Scientist: The target is a DUF2508 domain-containing protein from unclassified Eubacteriales, or possibly one domain of it: MLIGKKIVPSSKENIMIMESVNKARKELDMAYKNFDNVSDTDLVDCYIYEVQSIQKKYEYLLKQAKKLNFI

The starting binder is a nanobody, numbered sequentially rather than by an antibody scheme: QVQLQESGGGLVQPGGSLRLSCAASGRISSILAGSWFRQAPGKEREFVATAIGDRDKTFYADSVQGRFTVSRDNAKNTVYLQMNSLKPEDTAVYYCAIILRDSDGVILPYWGQGTQVTVSS

A model of the two together, with the target as the first chain:
Amino acid sequence: MLIGKKIVPSSKENIMIMESVNKARKELDMAYKNFDNVSDTDLVDCYIYEVQSIQKKYEYLLKQAKKLNFI
Amino acid sequence: QVQLQESGGGLVQPGGSLRLSCAASGRISSILAGSWFRQAPGKEREFVATAIGDRDKTFYADSVQGRFTVSRDNAKNTVYLQMNSLKPEDTAVYYCAIILRDSDGVILPYWGQGTQVTVSS
């Protein structure tokens, strides 16, 4: 029941997905704050990769939320 | 949606200079950080330089310290890399990475397509 039709998820699924999206946004904010506070050059790319990793999770979750935009 | 446009690469002799630019366009509230990475054939991508935050902190890889200067023009949403005293070992594809706040307030990183820099006699 997928192509061209949207699955109408339960109220719990909607809440869980939105909570996950909001959590990922907060993780992005925190990752940037950590990067902004970096003092050791050896850690610069570590923080950049951390932001990128969280971005990938955020984009995945946002795609899941968009699949449910009928909700 | 945000797009990055990189420019300024090319072929240069040892000892020469190039200035790379990375301009961000789209739904942008502010630029938070601008970074440069490079990848030579057969090697892993490596960090080059970054400019971070409101205090304009800069960091450089040891291999480029004193030769390269990273800077930002926040009014133009553009990050620059001035590369002086270029050496053959600087030959690589250079990628910009911009961390920005979009118009929805989300902090996100964006990567450029890469621009080739070749240092050869």
């Amino acid at each position: 029941m997928l192509i061209g039709k949207k699955i109408v998820p339960s109220s719990k699924e909607n809440i869980m997905i939105m909570e996950s999206v909001n959590k990922a946004r907060k993780e992005l904010d925190m990752a940037y704050k950590n990067f902004d506070n970096v003092s050791d050059t050896d850690l610069v790319d570590c923080y950049i990769y951390e932001v990128q990793s969280i971005q990938k999770k955020y984009e995945y979750l946002l795609k899941q939320a968009k699949k449910l935009n009928f909700i | 949606q945000v797009q990055l446009q990189e420019s300024g690469g090319g072929l240069v002799q040892p000892g020469g200079s190039l200035r790379l630019s990375c301009a961000a366009s789209g739904r942008i509230s502010s630029i938070l950080a601008g970074s440069w990475f490079r990848q030579a054939p057969g090697k892993e991508r490596e960090f080059v330089a970054t400019a971070i935050g409101d205090r304009d902190k800069t960091f450089y890889a040891d291999s480029v310290q004193g030769r390269f200067t990273v800077s930002r023009d926040n009014a133009k949403n553009t990050v620059y890399l001035q590369m002086n005293s270029l050496k053959p070992e600087d030959t690589a594809v250079y990628y910009c990475a911009i961390i920005l706040r979009d118009s929805d307030g989300v902090i996100l990183p964006y990567w450029g397509q890469g621009t080739q820099v070749t240092v050869s006699s």

Where does it sit?

Colleague: On a mostly helical surface between the target's Arg25 and Tyr58, which includes the aromatic Tyr32 and Phe35, several aspartates and a loop at Val38 and Ser39. All three CDR loops and part of the framework touch it. Every structure and binding change here is computed, not measured in the lab.

Scientist: Would swapping phenylalanine 59 to tyrosine, in CDR2, be a gain or a loss for binding?

Colleague: A predicted loss. Phe59 rests against the target's Val38, Ser39, Thr41 and Val44. Tyrosine hydrogen-bonds to the Val38 backbone but gives up packing against that loop, and the binder's Ile99 loses the target's Tyr32. The new bond apparently does not repay the lost packing.

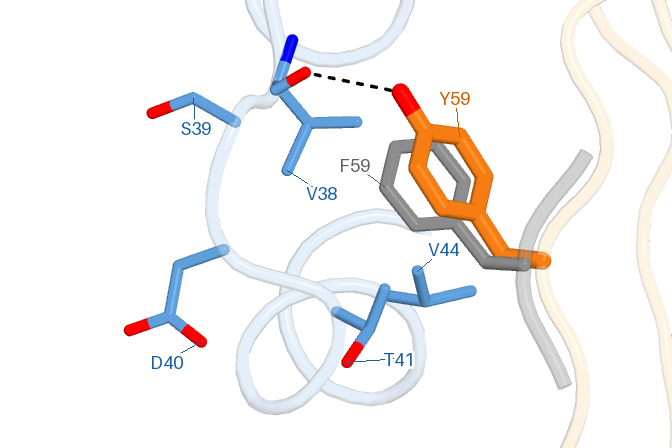
Phenylalanine 59 (gray) to tyrosine (orange), with the target's Val38, Ser39, Thr41 and Val44 in blue. These views use one predicted model apiece and draw its polar contacts as dashes; the text follows the consensus of the predictions, so the two can differ.

Scientist: Would phenylalanine 59 to leucine help or hurt the interaction?

Colleague: Help, by the prediction, and this candidate becomes the running best. Leucine keeps the target's Val38 and Ser39 while releasing Thr41 and Val44. In the framework, Phe47 gains the target's Thr41 and Trp111 its Ile48, though the binder's Ile99 leaves the target's Val51. A smaller hydrophobic residue may let the framework settle closer.

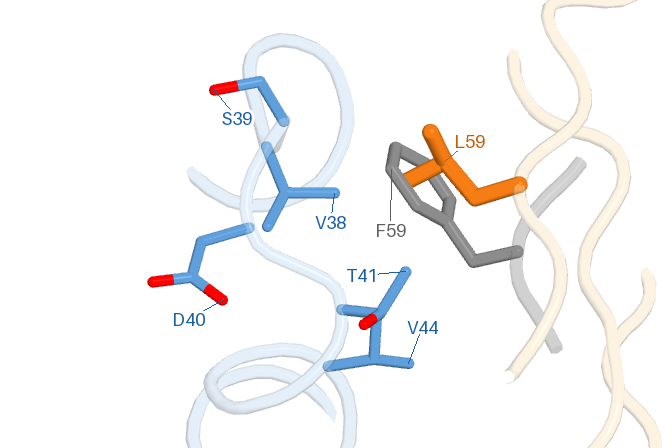
Phenylalanine 59 to leucine, beside the target's Val38, Ser39, Thr41 and Val44.

Scientist: Is isoleucine 52 to histidine, also in CDR2, expected to keep, gain or lose binding?

Colleague: It is expected to lose binding. Like isoleucine, histidine lies against the target's Phe35 and Asp36, and both it and neighboring Gly53 add hydrogen bonds to Asp36. However, the binder's Lys57 loses its bond to the target's Val38 backbone, so fitting the ring may disturb the rest of CDR2.

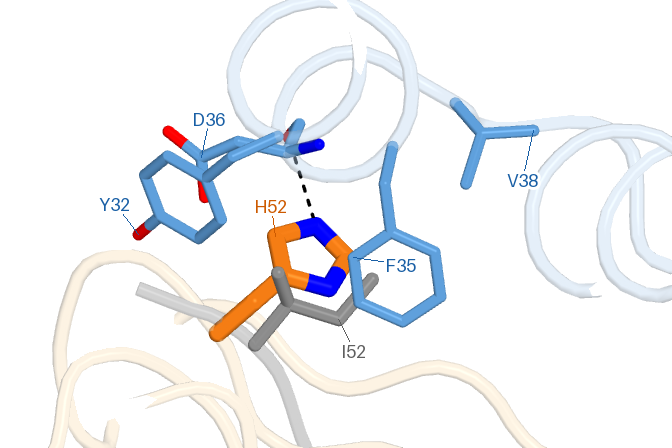
Isoleucine 52 to histidine, with the target's Phe35, Asp36 and Val38.

Scientist: In CDR1, would leucine 32 to glycine be a gain or a loss?

Colleague: A computed loss. The backbone hydrogen bond to the target's Tyr32 survives, but glycine has no side chain to lay against that tyrosine. The binder's Ile107 also loses the target's Asp29. The backbone bond seems to be only part of this position's contribution.

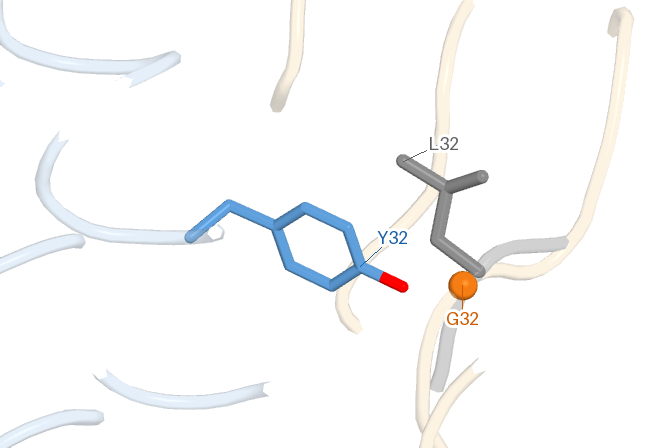
Leucine 32 to glycine, next to the target's Tyr32.

Scientist: Would valine 106 to glycine, in CDR3, help or hurt?

Colleague: It is predicted to hurt. Valine touches the target's Arg25 and Tyr58, whereas glycine makes no lasting contact. Along CDR3, Leu108 loses the target's Tyr58, and Pro109 its backbone hydrogen bond to the target's Gln55. Valine probably steadies a stretch that flexible glycine lets slip.

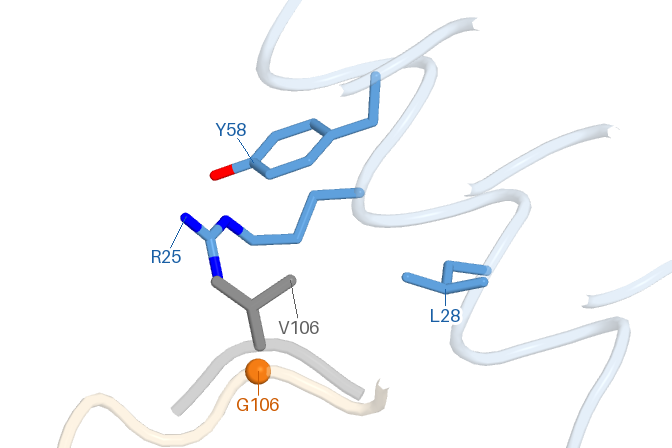
Valine 106 to glycine, with the target's Arg25, Leu28 and Tyr58.

Scientist: Should alanine 33 to glutamine, in CDR1, keep, gain or lose binding?

Colleague: It is expected to lose a great deal. Alanine's methyl group sits against the target's Phe35. With glutamine, the nanobody cannot be placed reliably, so there are no new contacts to compare. A plausible reading is that a long polar side chain has no room there.

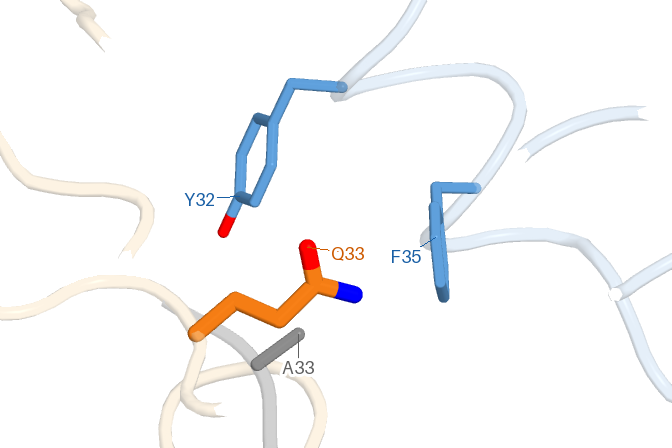
Alanine 33 to glutamine, near the target's Tyr32 and Phe35.

Scientist: Is isoleucine 52 to valine a gain or a loss?

Colleague: Neither one, as modelled, so Ile52 stays. Valine holds the target's Phe35 and Asp36 and also meets its Tyr32, while the binder's Leu108 loses the target's Tyr58. Both side chains are hydrophobic and branch at the beta carbon, next to the backbone, which may make them interchangeable here.

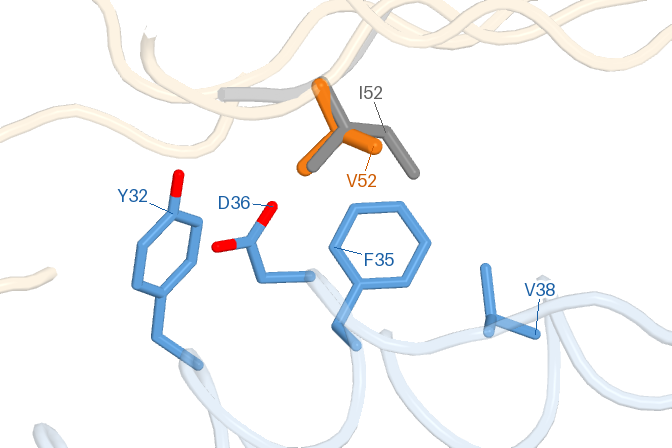
Isoleucine 52 to valine, beside the target's Tyr32, Phe35 and Asp36.

Scientist: Does leucine 32 to phenylalanine help or hurt?

Colleague: It hurts badly in the prediction. Leucine offers the target's Tyr32 both packing and a backbone hydrogen bond, while this candidate yields no trustworthy arrangement of the complex. The rigid ring may be too bulky for the space.

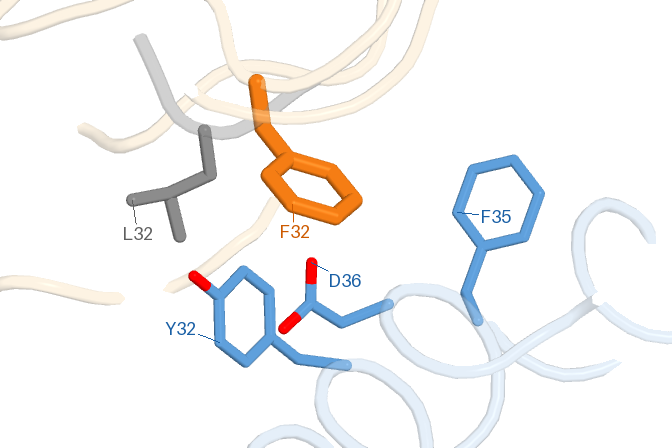
Leucine 32 to phenylalanine, with the target's Tyr32, Phe35 and Asp36.

Scientist: With isoleucine 52 to leucine, is binding kept, gained or lost?

Colleague: Some is predicted to be lost. Leucine still packs against the target's Phe35 but no longer its Asp36. The binder's Gly53 gains a backbone hydrogen bond to that aspartate, while Lys57 loses its own. Since leucine and isoleucine are the same size, the position of the branch appears to matter.

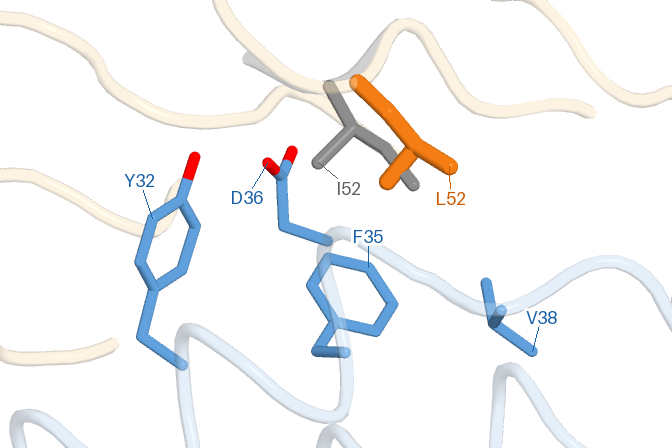
Isoleucine 52 to leucine, near the target's Phe35 and Asp36.

Scientist: Would isoleucine 52 to glycine be a gain or a loss?

Colleague: A modelled loss. Glycine gives up the target's Phe35 and only grazes Asp36. The binder's Gly53 again bonds to that aspartate, which seems a poor substitute for hydrophobic cover on the aromatic ring.

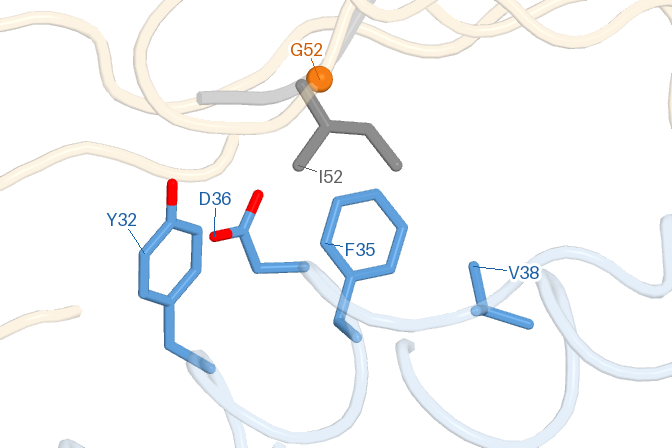
Isoleucine 52 to glycine, with the target's Phe35 and Asp36.

Scientist: Would threonine 50 to lysine, in CDR2, help or hurt?

Colleague: It is predicted to hurt severely. In the running best, Thr50 merely brushes the target's Phe35, yet with lysine no dependable binding geometry emerges. Perhaps a long, charged side chain cannot fit near the target's hydrophobic Phe35, Val38 and Val44. Light contact need not mean spare room.

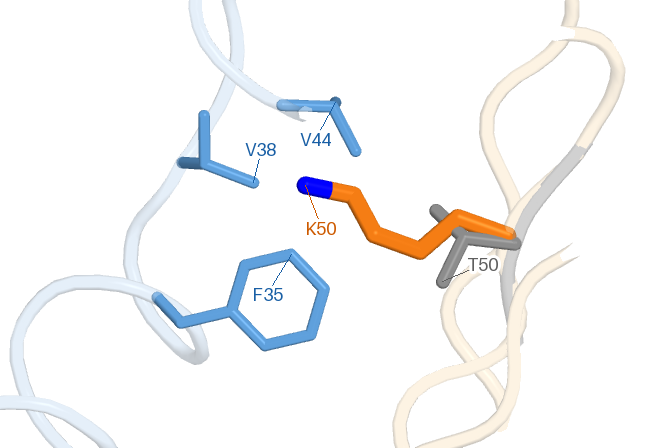
Threonine 50 to lysine, overlaid on the earlier design's pose, with the target's Phe35, Val38 and Val44.

Scientist: Is isoleucine 107 to threonine, in CDR3, likely to keep, gain or lose binding?

Colleague: It is expected to keep it, and Ile107 remains. Isoleucine lies against the target's Asp29 and Tyr32. Threonine retains that tyrosine, reaches the target's Leu28 and hydrogen-bonds to Asp29. This mixed patch seems to accept either a hydroxyl or plain hydrocarbon.

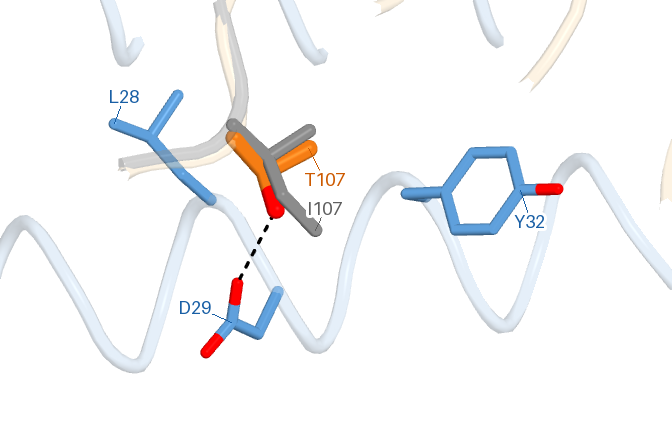
Isoleucine 107 to threonine, beside the target's Leu28, Asp29 and Tyr32.

Scientist: Is leucine 59 to lysine a gain or a loss?

Colleague: A large predicted loss. Lysine keeps the target's Val38 but trades Ser39 for Thr41, and the binder's Lys57 loses its bond to the Val38 backbone. Those shifts hardly explain so large a drop. Partly burying a charge, close to another lysine, may add to the cost.

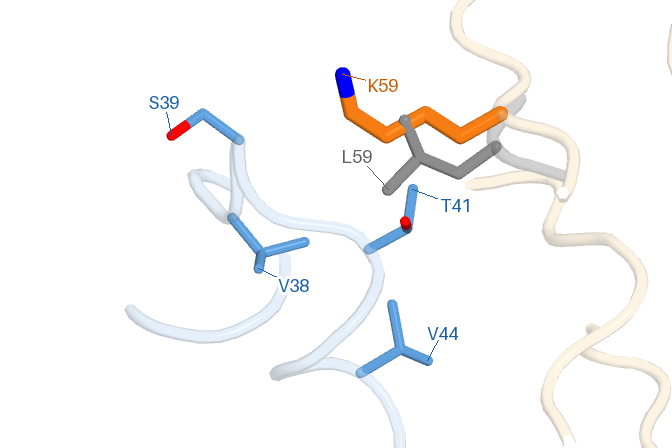
Leucine 59 to lysine, with the target's Val38, Ser39 and Thr41.

Scientist: Would leucine 32 to asparagine help or hurt?

Colleague: Help, as computed, so Asn32 joins Leu59 in the running best. Asparagine preserves both the packing and the backbone hydrogen bond with the target's Tyr32, and the binder's Ile107 gains the target's Leu28. An amide of roughly leucine's size may fill the same space while suiting water better, though the contacts do not establish that.

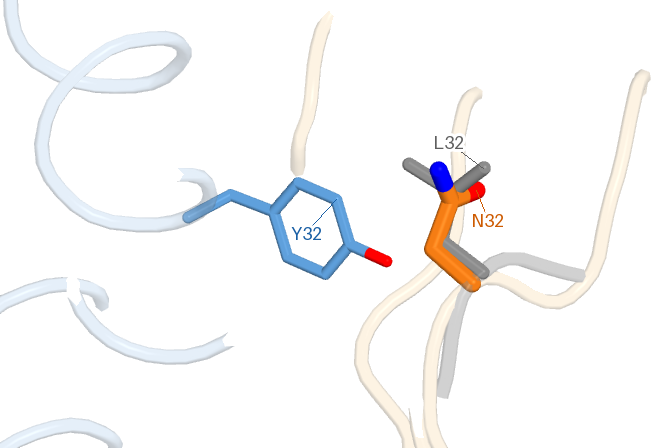
Leucine 32 to asparagine, next to the target's Tyr32.

Scientist: Should isoleucine 52 to asparagine keep, gain or lose binding?

Colleague: It is expected to lose heavily. In the running best, Ile52 touches the target's Tyr32, Phe35 and Asp36. Asparagine drops the tyrosine and hydrogen-bonds to the Phe35 backbone, while the binder's Lys57 adds a bond to the target's Asn37 backbone. Farther off, Ile107 loses the target's Leu28, and Trp111 its hydrogen bond to the target's Gln52. Again, polar bonds seem unable to replace a well-shaped hydrophobic side chain.

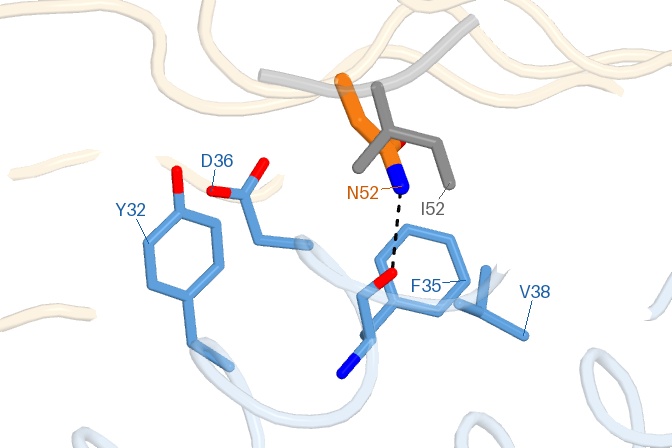
Isoleucine 52 to asparagine, with the target's Tyr32, Phe35 and Asp36.

Scientist: In CDR3, would proline 109 to leucine be a gain or a loss?

Colleague: A predicted gain, and Leu109 is carried forward. Proline lies against the target's Val51, Gln52 and Gln55. Leucine keeps only the Gln52 packing and the backbone hydrogen bond to Gln55, and framework Phe37 loses the target's Asp45. The contacts do not explain the gain, though removing proline's ring may let the backbone relax.

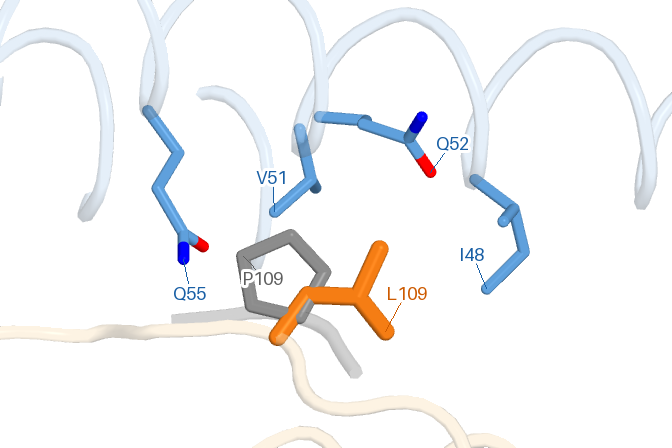
Proline 109 to leucine, near the target's Val51, Gln52 and Gln55.

Scientist: Would lysine 57 to arginine, in CDR2, help or hurt?

Colleague: Neither, really, in the prediction, so Lys57 stays. Both residues hydrogen-bond to the target's backbone at Asp36 and Val38, suggesting that either long, positively charged donor can serve.

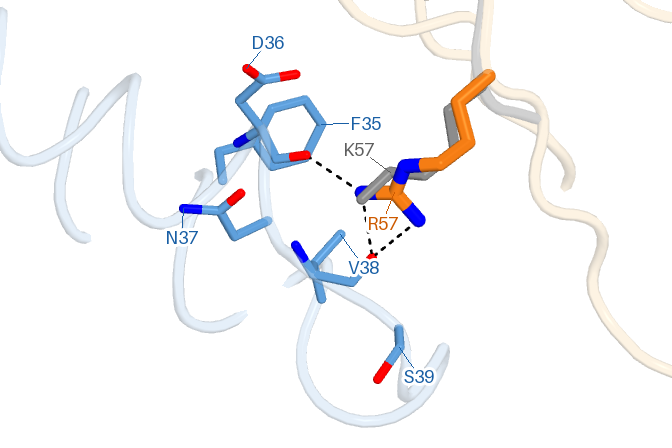
Lysine 57 to arginine, beside the target's Asp36, Asn37 and Val38.

Scientist: Which candidate is best overall?

Colleague: The one combining phenylalanine 59 to leucine, leucine 32 to asparagine and proline 109 to leucine. Its interface is modelled with confidence, and its predicted binding is far better than that of the starting design.

Its sequence is: QVQLQESGGGLVQPGGSLRLSCAASGRISSINAGSWFRQAPGKEREFVATAIGDRDKTLYADSVQGRFTVSRDNAKNTVYLQMNSLKPEDTAVYYCAIILRDSDGVILLYWGQGTQVTVSS

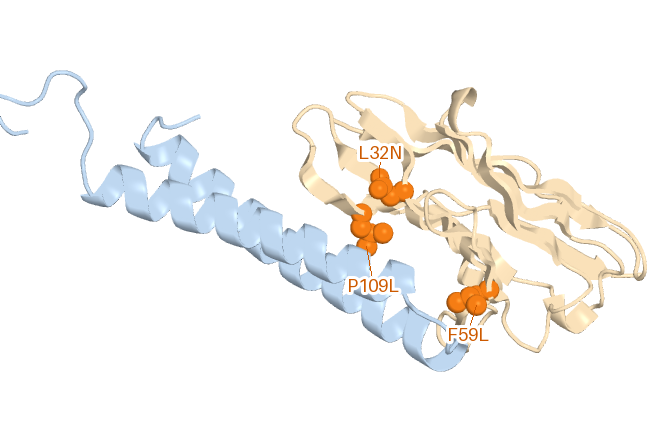
The whole final complex, with the target pale blue, the binder pale orange and the side chains that differ from the start as orange spheres.

Scientist: What does this target want from a binder?

Colleague: The predictions favor snug cover of its Tyr32 and Phe35, supplied by binder positions 32, 33, 52, 99 and 107. That means a mid-sized residue at 32, with asparagine the best tried, a small alanine at 33, isoleucine or valine at 52, and isoleucine or threonine at 107. Around the target's Val38, they favor lysine or arginine at binder position 57 to bond to the backbone, and leucine at 59. In CDR3, they favor Val106 against the target's Arg25 and Tyr58, and leucine over proline at 109. Framework Phe37, Phe47 and Trp111 add packing, as does Leu108, and Arg101 forms a salt bridge with the target's Asp29, but no swap tests these or Ile99.

The predictions disfavor glycine at 32, 52 or 106, histidine or leucine at 52, and aromatic rings at 59. The steepest predicted losses come from phenylalanine at 32, glutamine at 33, asparagine at 52 and lysine at 50 or 59. On this surface, they tend to reward the right size and shape over an extra hydrogen bond.